# Changing an antibody Fv against RNA pyrophosphohydrolase

The starting design is an antibody Fv that sits on a patch of helices and loops near the C-terminus of an RNA pyrophosphohydrolase from Bacillota.

Target: MYPNYRISVEIILLHEGKVLLTKRAPHCKVAPNVWNVPAGKIKYDEIPIQGMYREAKEEINLDVELLEELSVRNIKSKSGDEDIYRVVFTYLVKPKNDDISSLKLNDEHSEYAWITKEDLDNPKYETLHDDIRKILLTKVFK

Starting design: VH: QVQLQESGPGLVKPSQTLSLTCSFSGFSLETSGLAVGWIRQPSGKGLEWLAYIDYDGEKYYNPSLKSRLTISKDTSKNQVSLKITSVTAADTAVYFCARLRDAAFNYWGQGTLVTVSS VL: DIQMTQSTSSLSASVGDRVTITCRASQRVDDYLAWYQQKPGKAVKLLIYYVDVLKSGVPSRFSGSGSGTDYTLTISSLQQEDFATYFCQQSLDNTITFGQGTKLEIK

The predicted pose of the binder on its target:
């Protein structure tokens, strides 16, 4: 029996020494009002890096350049009595041509913020998951 | 700002139960990823972790002392309590409470001395 | 149970010196390694966590390094206020142990 995994990408967008966080909208079914990085599932016939570029355009309306593949991890979570397993690919990127003029959130996000390392101690961002905090602290804001 | 302060009895007789309270401000123990724990230091000695309790109410104990320790929280009062049963002179120490985040104790109280003496 | 060993209990140095303090784990701790500073009459301070991440407000002369079982705290140019006792700590698997401490004294 082969396991059934969901495959997701996470986008850590670095611009002028800061990282983009987005806040999930209040109407989201899962994790409303939680700070995160832009993220999404890949599609059939799509490898993770292709999904990363597409999700950047869909989530925040930006063209991006890959800087580094930061992490590949699995996550186990629960939905009711079911265990849900994911493989998550996390990419460090920058805006193409350093251009953020087109930055625009889709309707699944209510706001965004450009944060520094010190902002991770700000209570405003305390909903950011520990996995993302660790990646930012150990691999991005070194 | 984040502050933690310990309170305890100062003096406890052998075989009795030591009760400690940590009162904190500047954060809530309902925040995901946070925990509050206890560390002790006998005079002239190193640091020994005792227990911590997280935002979900999960409790973690030093395995060598687990049978004597009970940690609990009262989130409405911003307090965490520790009990140590059957104390001996070996339990004489300064007791610290501290906040755990990112796998480290990032804010500590000043400590309270507890002496176990007959 | 993971034991943390700081083989040097006391170290003498002068202001301006580069100082290294070492810590060895009895088994791998991955990146769950922190360093603390303790001065008499003062609260214990976190300096470094996740091996090499500097806590906000800690001077940049402090740094951490290491992997596997061997870890190092470095002070690049020792200042008068840095004379203190330093502890390493592991937190793998929701258990926590400290090294015995290294006291840094004025030479």
């Amino acid at each position: 029996m082969y396991p059934n995994y969901r495959i997701s990408v996470e986008i850590i967008l670095l611009h002028e020494g800061k990282v983009l966080l987005t806040k999930r909208a209040p109407h989201c079914k899962v994790a409303p009002n939680v700070w995160n990085v832009p993220a999404g599932k890949i599609k059939y016939d799509e490898i993770p890096i292709q999904g990363m570029y597409r999700e950047a355009k869909e989530e925040i309306n930006l063209d991006v350049e890959l800087l580094e593949e930061l992490s590949v991890r699995n996550i186990k979570s629960k939905s009711g009595d079911e265990d849900i397993y994911r493989v998550v690919f996390t990419y460090l990127v920058k805006p193409k041509n350093d251009d953020i003029s087109s930055l625009k959130l889709n309707d699944e996000h209510s706001e965004y913020a450009w944060i520094t390392k010190e902002d991770l101690d700000n209570p405003k961002y305390e909903t950011l998951h520990d996995d993302i905090r660790k990646i930012l602290l150990t691999k991005v804001f070194k | 700002q984040v502050q933690l302060q310990e309170s305890g009895p100062g003096l406890v007789k052998p075989s009795q139960t030591l009760s400690l309270t940590c009162s904190f401000s500047g954060f809530s123990l309902e925040t995901s990823g946070l925990a509050v724990g206890w560390i002790r230091q006998p005079s002239g000695k190193g640091l020994e972790w005792l227990a911590y309790i997280d935002y979900d109410g999960e409790k973690y104990y030093n395995p060598s002392l687990k049978s004597r320790l009970t940690i609990s929280k009262d989130t409405s009062k911003n307090q965490v309590s520790l009990k140590i049963t059957s104390v001996t002179a070996a339990d004489t120490a300064v007791y610290f409470c501290a906040r755990l985040r990112d796998a480290a104790f990032n804010y500590w109280g000043q400590g309270t001395l507890v002496t176990v003496s007959s | 149970d993971i034991q943390m060993t700081q083989s040097t209990s006391s170290l003498s140095a002068s202001v301006g010196d580069r100082v290294t303090i070492t810590c060895r784990a009895s088994q791998r701790v991955d990146d769950y390694l922190a360093w603390y500073q303790q001065k008499p009459g003062k609260a214990v301070k976190l300096l470094i966590y996740y091996v090499d991440v500097l806590k906000s407000g800690v001077p940049s002369r402090f740094s951490g390094s290491g992997s596997g079982t061997d870890y190092t705290l470095t002070i690049s140019s020792l200042q008068q206020e840095d004379f203190a006792t330093y502890f390493c700590q592991q937190s793998l698997d929701n258990t926590i142990t400290f090294g015995q401490g290294t006291k840094l004294e004025i030479k």

The prefixes H: and L: mark the binder's heavy and light chains, and target residues have no prefix. Numbering is sequential along each chain. All structures and effects come from computation, not experiment.

In CDR-H1, H:T31 hydrogen-bonds to E126. In CDR-H3, H:R101 forms a salt bridge with D130 and H:D102 with R133, though each also lies near a like charge. L:D31 and L:Y32 make polar contacts with K134, while L:Y49, L:Y50 and L:V53 together cover L137 and T138. The L:L54 backbone hydrogen-bonds to K117, and L:S56 to D121.

## H:S28N, H:T31V and H:D102E

Is predicted binding to the target enhanced by the H:S28N, H:T31V and H:D102E variant?

Result: Yes, enhanced. H:N28 now grazes E126, and H:V31 rests against it without threonine's hydrogen bond. The longer H:E102 trades the R133 salt bridge for packing against D130 and R133. H:R101 also settles against D130, while L:Y32 loses its bond to K134. Closer packing may outweigh the lost polar contacts, but no single change can be credited. All three are carried forward.

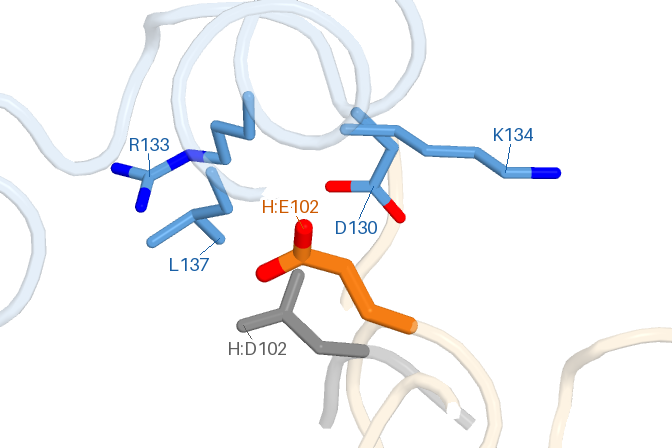
H:D102E is shown with the old side chain gray, the new one orange, and target residues D130, R133, K134 and L137 blue. The close-ups each come from a single predicted structure, whose polar contacts are dashed; the text follows the consensus of the predictions, so the two can differ.

## H:G33K and L:S56Y

Does the H:G33K and L:S56Y variant enhance binding to the target?

Result: No, it greatly reduces predicted binding. H:G33 skims D130, whereas lysine skims E126. L:Y56 still lies against E118 but lacks serine's hydrogen bond to D121. H:V31 loses its E126 packing, and H:R101 loses both its D130 packing and its bond to the L128 backbone. The added bulk may unsettle these neighbours.

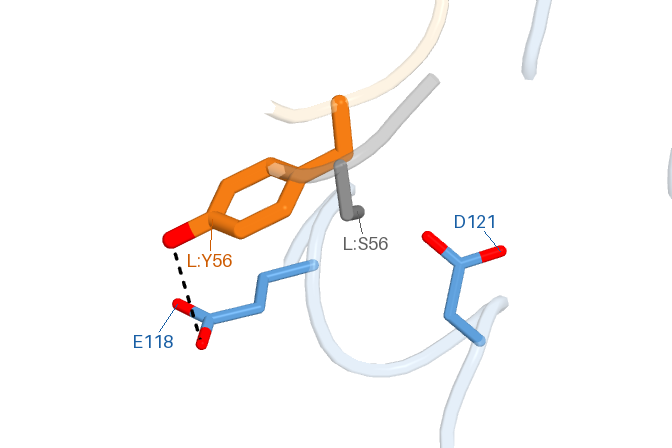
L:S56Y is shown with target residues E118 and D121.

## H:F27Y and L:D52L

Does the H:F27Y and L:D52L variant show enhanced affinity over the best design so far?

Result: No, predicted affinity is sharply diminished. H:Y27 gives up phenylalanine's faint contact with E126. In CDR-L2, uncharged leucine cannot keep the salt bridge from L:D52 to K142, a plausible cost. H:E102 gains a backbone hydrogen bond to D130 and a salt bridge with R133, but H:R101 no longer packs against D130.

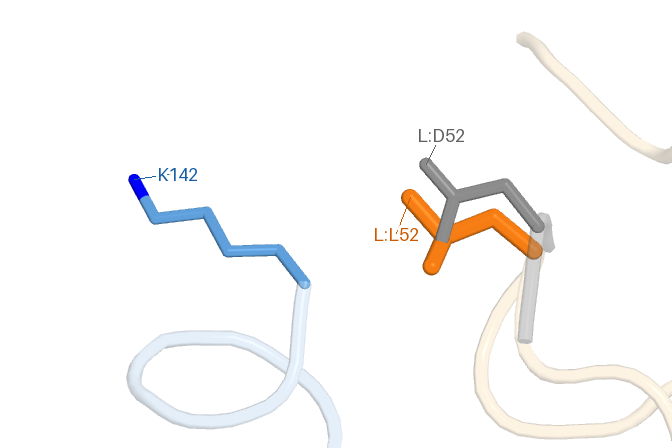
L:D52L is shown with target residue K142.

## H:F27T and L:S56H

Are H:F27T and L:S56H harmful or helpful to the complex?

Result: Very harmful, as modelled. H:T27 turns a light touch on E126 into a hydrogen bond. L:H56 leans on D121, replacing serine's hydrogen bond there and its E118 packing. The binder shifts, adding salt bridges from H:R99 to E126 and from H:E102 to R133. These new polar contacts apparently fail to compensate for the altered fit.

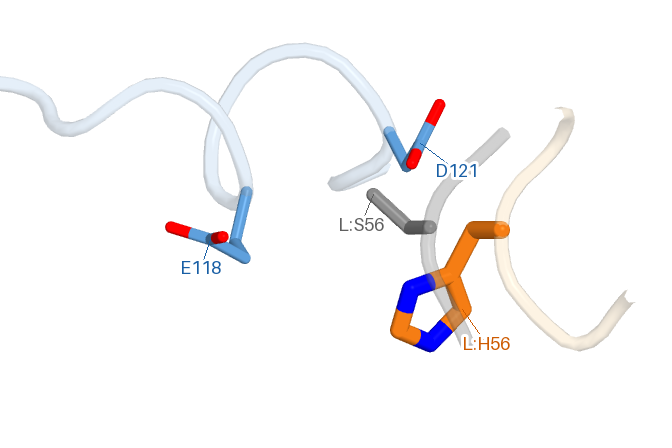
L:S56H is shown with target residues E118 and D121.

## H:S32Y, L:Y50F and L:L54Y

Is binding enhanced by the H:S32Y, L:Y50F and L:L54Y variant?

Result: No, it is predicted to be greatly diminished. Beforehand, H:S32 has no stable contact, L:Y50 lies across K134, L137 and T138, and L:L54 grazes K117. The changes add two large rings and remove the L:Y50 hydroxyl. This design cannot be placed reliably on the target, so contacts cannot identify the cause.

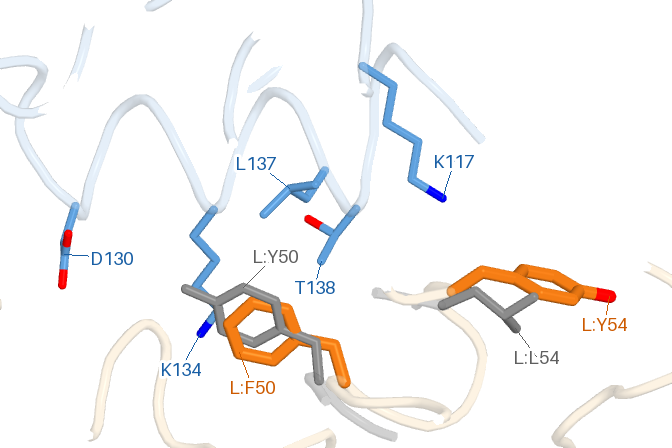
L:Y50F and L:L54Y are shown with target residues including K117, K134, L137 and T138.

## H:G26D, L:L54Y and L:S56H

Does the H:G26D, L:L54Y and L:S56H variant enhance binding?

Result: No, it strongly reduces computed binding. H:D26 loses glycine's slight contact with P123, and L:Y54, like leucine, only brushes K117. L:H56 barely reaches E118 and D121, where serine packs and hydrogen-bonds. H:E102 gains the R133 salt bridge, but both it and H:R101 lose their D130 packing. A ring may fit poorly at L:56, though the other changes could contribute.

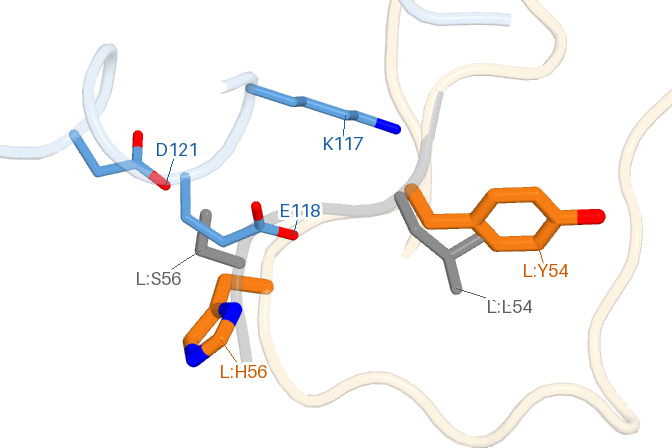
L:S56H and L:L54Y are shown with target residues K117, E118 and D121.

## H:S32R and H:R101Y

Does the H:S32R and H:R101Y variant show enhanced affinity over the best design so far?

Result: No, expected affinity is much diminished. H:S32 has no lasting contact to lose, but H:R101 bonds to the backbones of E126 and L128, pairs with D130, and packs against D130 and R133. Tyrosine lacks arginine's charge and multiple hydrogen-bond donors. That probably matters, although no dependable complex emerges to confirm it.

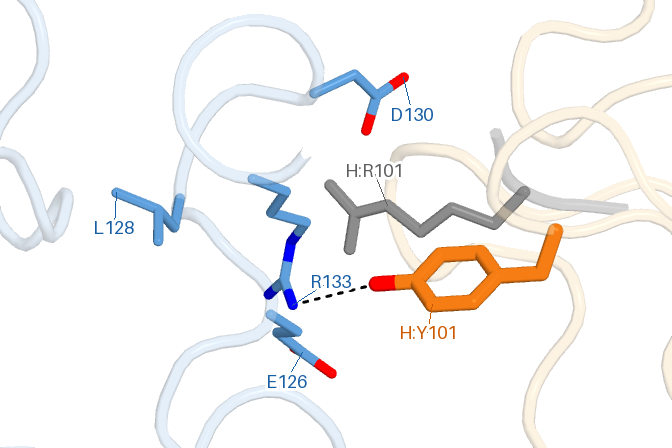
H:R101Y is shown with target residues E126, L128, D130 and R133.

## H:V31T, H:E102D and L:L92K

Are H:V31T, H:E102D and L:L92K harmful or helpful to the complex?

Result: Harmful, by prediction. The two reversions restore the H:T31 hydrogen bond to E126 and the H:D102 salt bridge with R133, but both H:101 and H:102 lose their D130 packing. Neither residue at L:92 holds a target contact. This again suggests that packing is worth more here than those two polar bonds.

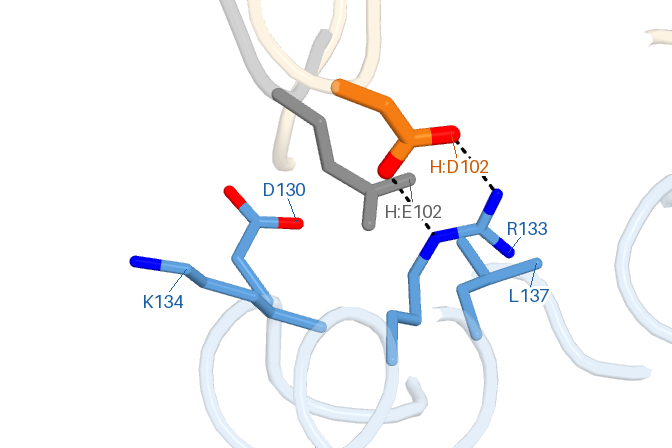
H:E102D is shown with target residues D130, R133, K134 and L137.

## H:R101N, L:D31Q and L:S56R

Is binding enhanced by the H:R101N, L:D31Q and L:S56R variant?

Result: No, modelled binding is severely diminished. Neutral amides replace the charges that pair H:R101 with D130 and L:D31 with K134, while a long arginine replaces the serine bonded to D121. Lost charge pairing is a reasonable explanation, but the binder's position is too uncertain to describe new contacts.

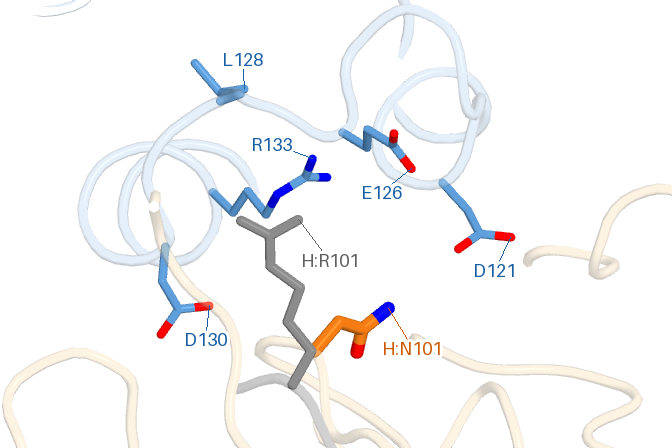
H:R101N is shown with target residues D121, E126, L128, D130 and R133.

## H:G26L, H:V31Y and L:D52E

Does the H:G26L, H:V31Y and L:D52E variant enhance binding?

Result: No, it reduces predicted binding. H:Y31 extends valine's packing from E126 to T127 as well. However, H:L26 loses the touch on P123, and L:E52 loses the K142 salt bridge despite keeping its charge. Packing against D130 and the L:S56 bond to D121 also disappear, seemingly outweighing new polar contacts from H:E102 to D130 and R133.

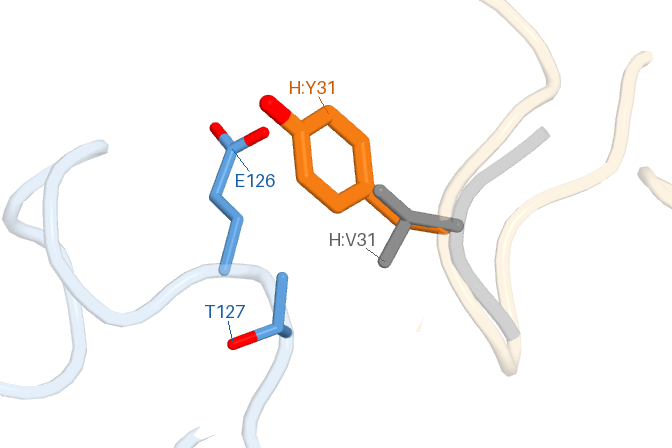
H:V31Y is shown with target residues E126 and T127.

## H:S32E and H:L34M

Does the H:S32E and H:L34M variant show enhanced affinity over the best design so far?

Result: Yes, predicted affinity is enhanced. Where serine makes no stable contact, H:E32 hydrogen-bonds to H129 and packs against it. H:M34 rests on E126, which leucine only grazes. Longer, flexible side chains seem to let CDR-H1 reach this target loop, though their separate contributions are unknown. Both changes are carried forward.

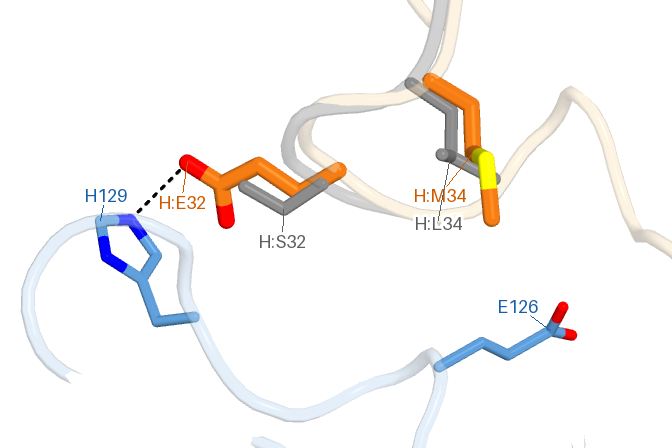
H:S32E and H:L34M are shown with target residues E126 and H129.

## H:G57S, L:K55R and L:L92K

Are H:G57S, L:K55R and L:L92K harmful or helpful to the complex?

Result: Neither; the computed effect is roughly neutral. H:57 in CDR-H2 and L:92 in CDR-L3 have no persistent target contact before or after, and L:R55 loses only lysine's marginal contact with D121. Little seems to be at stake at these positions, and the changes are not kept.

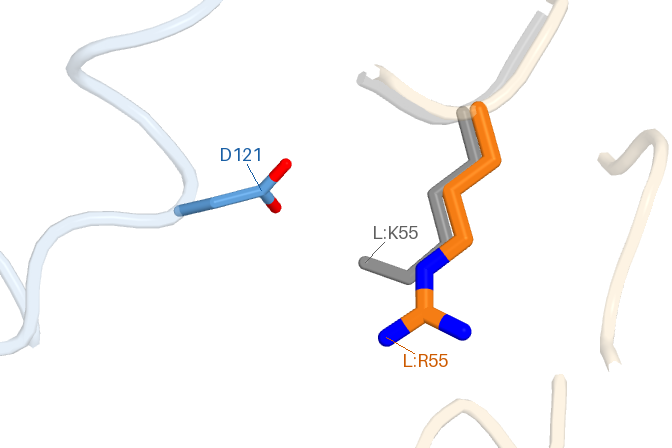
L:K55R is shown with target residue D121.

## H:E58K and L:K55R

Is binding enhanced by the H:E58K and L:K55R variant?

Result: No, predicted binding is essentially unaltered. The charge reversal in CDR-H2 is probably tolerated because neither side chain engages the target. L:R55 again drops the faint D121 contact. The best design so far stays as it is.

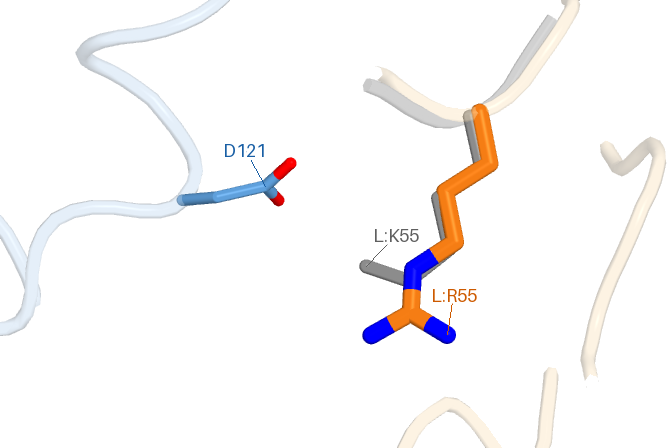
L:K55R is drawn with the target's D121.

## H:R101D, H:E102Y and L:L54E

Does the H:R101D, H:E102Y and L:L54E variant enhance binding?

Result: No, it is expected to reduce binding greatly. An acid replaces the arginine paired with D130, inviting repulsion. A bulky ring replaces the glutamate lying against D130 and R133, and glutamate replaces the leucine whose backbone bonds to K117. No trustworthy arrangement of the complex emerges, so the cause remains an inference.

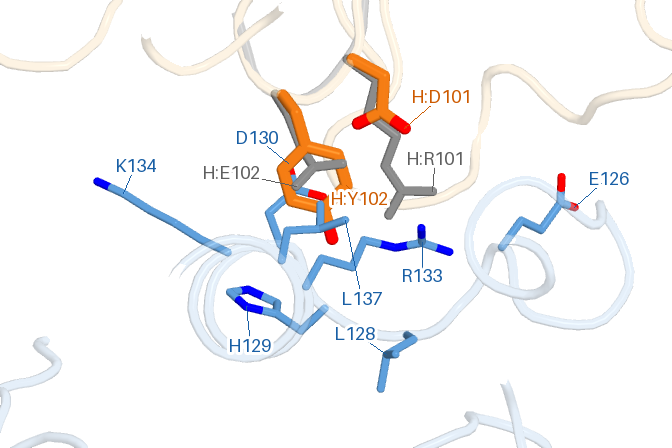
H:R101D and H:E102Y are laid onto the earlier design's pose, with target residues including E126, L128, D130 and R133.

## What this target wants from a binder

The best design overall carries H:S28N, H:T31V, H:S32E, H:L34M and H:D102E. Its interface is modelled with confidence, and it is predicted to bind far better than the starting design.

Final design: VH: QVQLQESGPGLVKPSQTLSLTCSFSGFNLEVEGMAVGWIRQPSGKGLEWLAYIDYDGEKYYNPSLKSRLTISKDTSKNQVSLKITSVTAADTAVYFCARLREAAFNYWGQGTLVTVSS VL: DIQMTQSTSSLSASVGDRVTITCRASQRVDDYLAWYQQKPGKAVKLLIYYVDVLKSGVPSRFSGSGSGTDYTLTISSLQQEDFATYFCQQSLDNTITFGQGTKLEIK

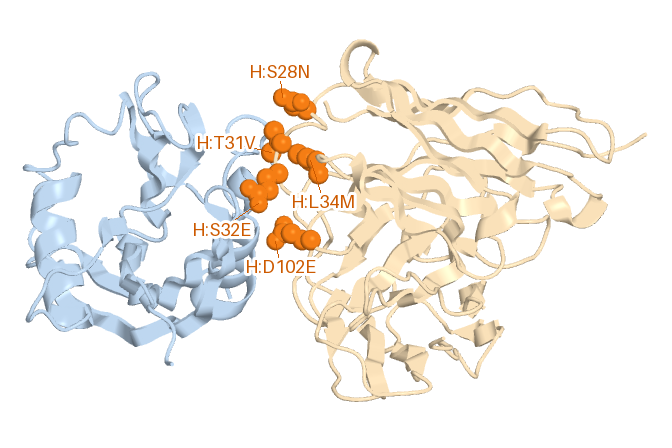
The final complex is shown with the target pale blue, the binder pale orange, and side chains that differ from the start as orange spheres.

The predictions favor arginine at H:101, pairing with D130 and bonding to the backbones of E126 and L128, beside a glutamate at H:102 that packs against D130 and R133. In CDR-H1, they favor a combination that follows the target loop: H:N28 making a backbone hydrogen bond to E126, nonpolar H:V31 and H:M34 lying against it, and H:E32 reaching H129.

On the light chain, they favor keeping the acidic L:D31 opposite K134, the aromatic and nonpolar L:Y49, L:Y50 and L:V53 around L137, L:L54 by K117, and the small, polar L:S56 by D121. L:D52 also seems worth keeping, although its K142 salt bridge is not among the final design's main contacts.

The predictions argue against replacing H:R101 or enlarging L:S56: every such design fares far worse, though always with other changes present. They show no benefit from the changes tried at H:57, H:58, L:55 and L:92. Nor do they reward extra polar bonds as such, since the salt bridge from H:102 to R133 returns in several poorer designs, most of which lose packing against D130.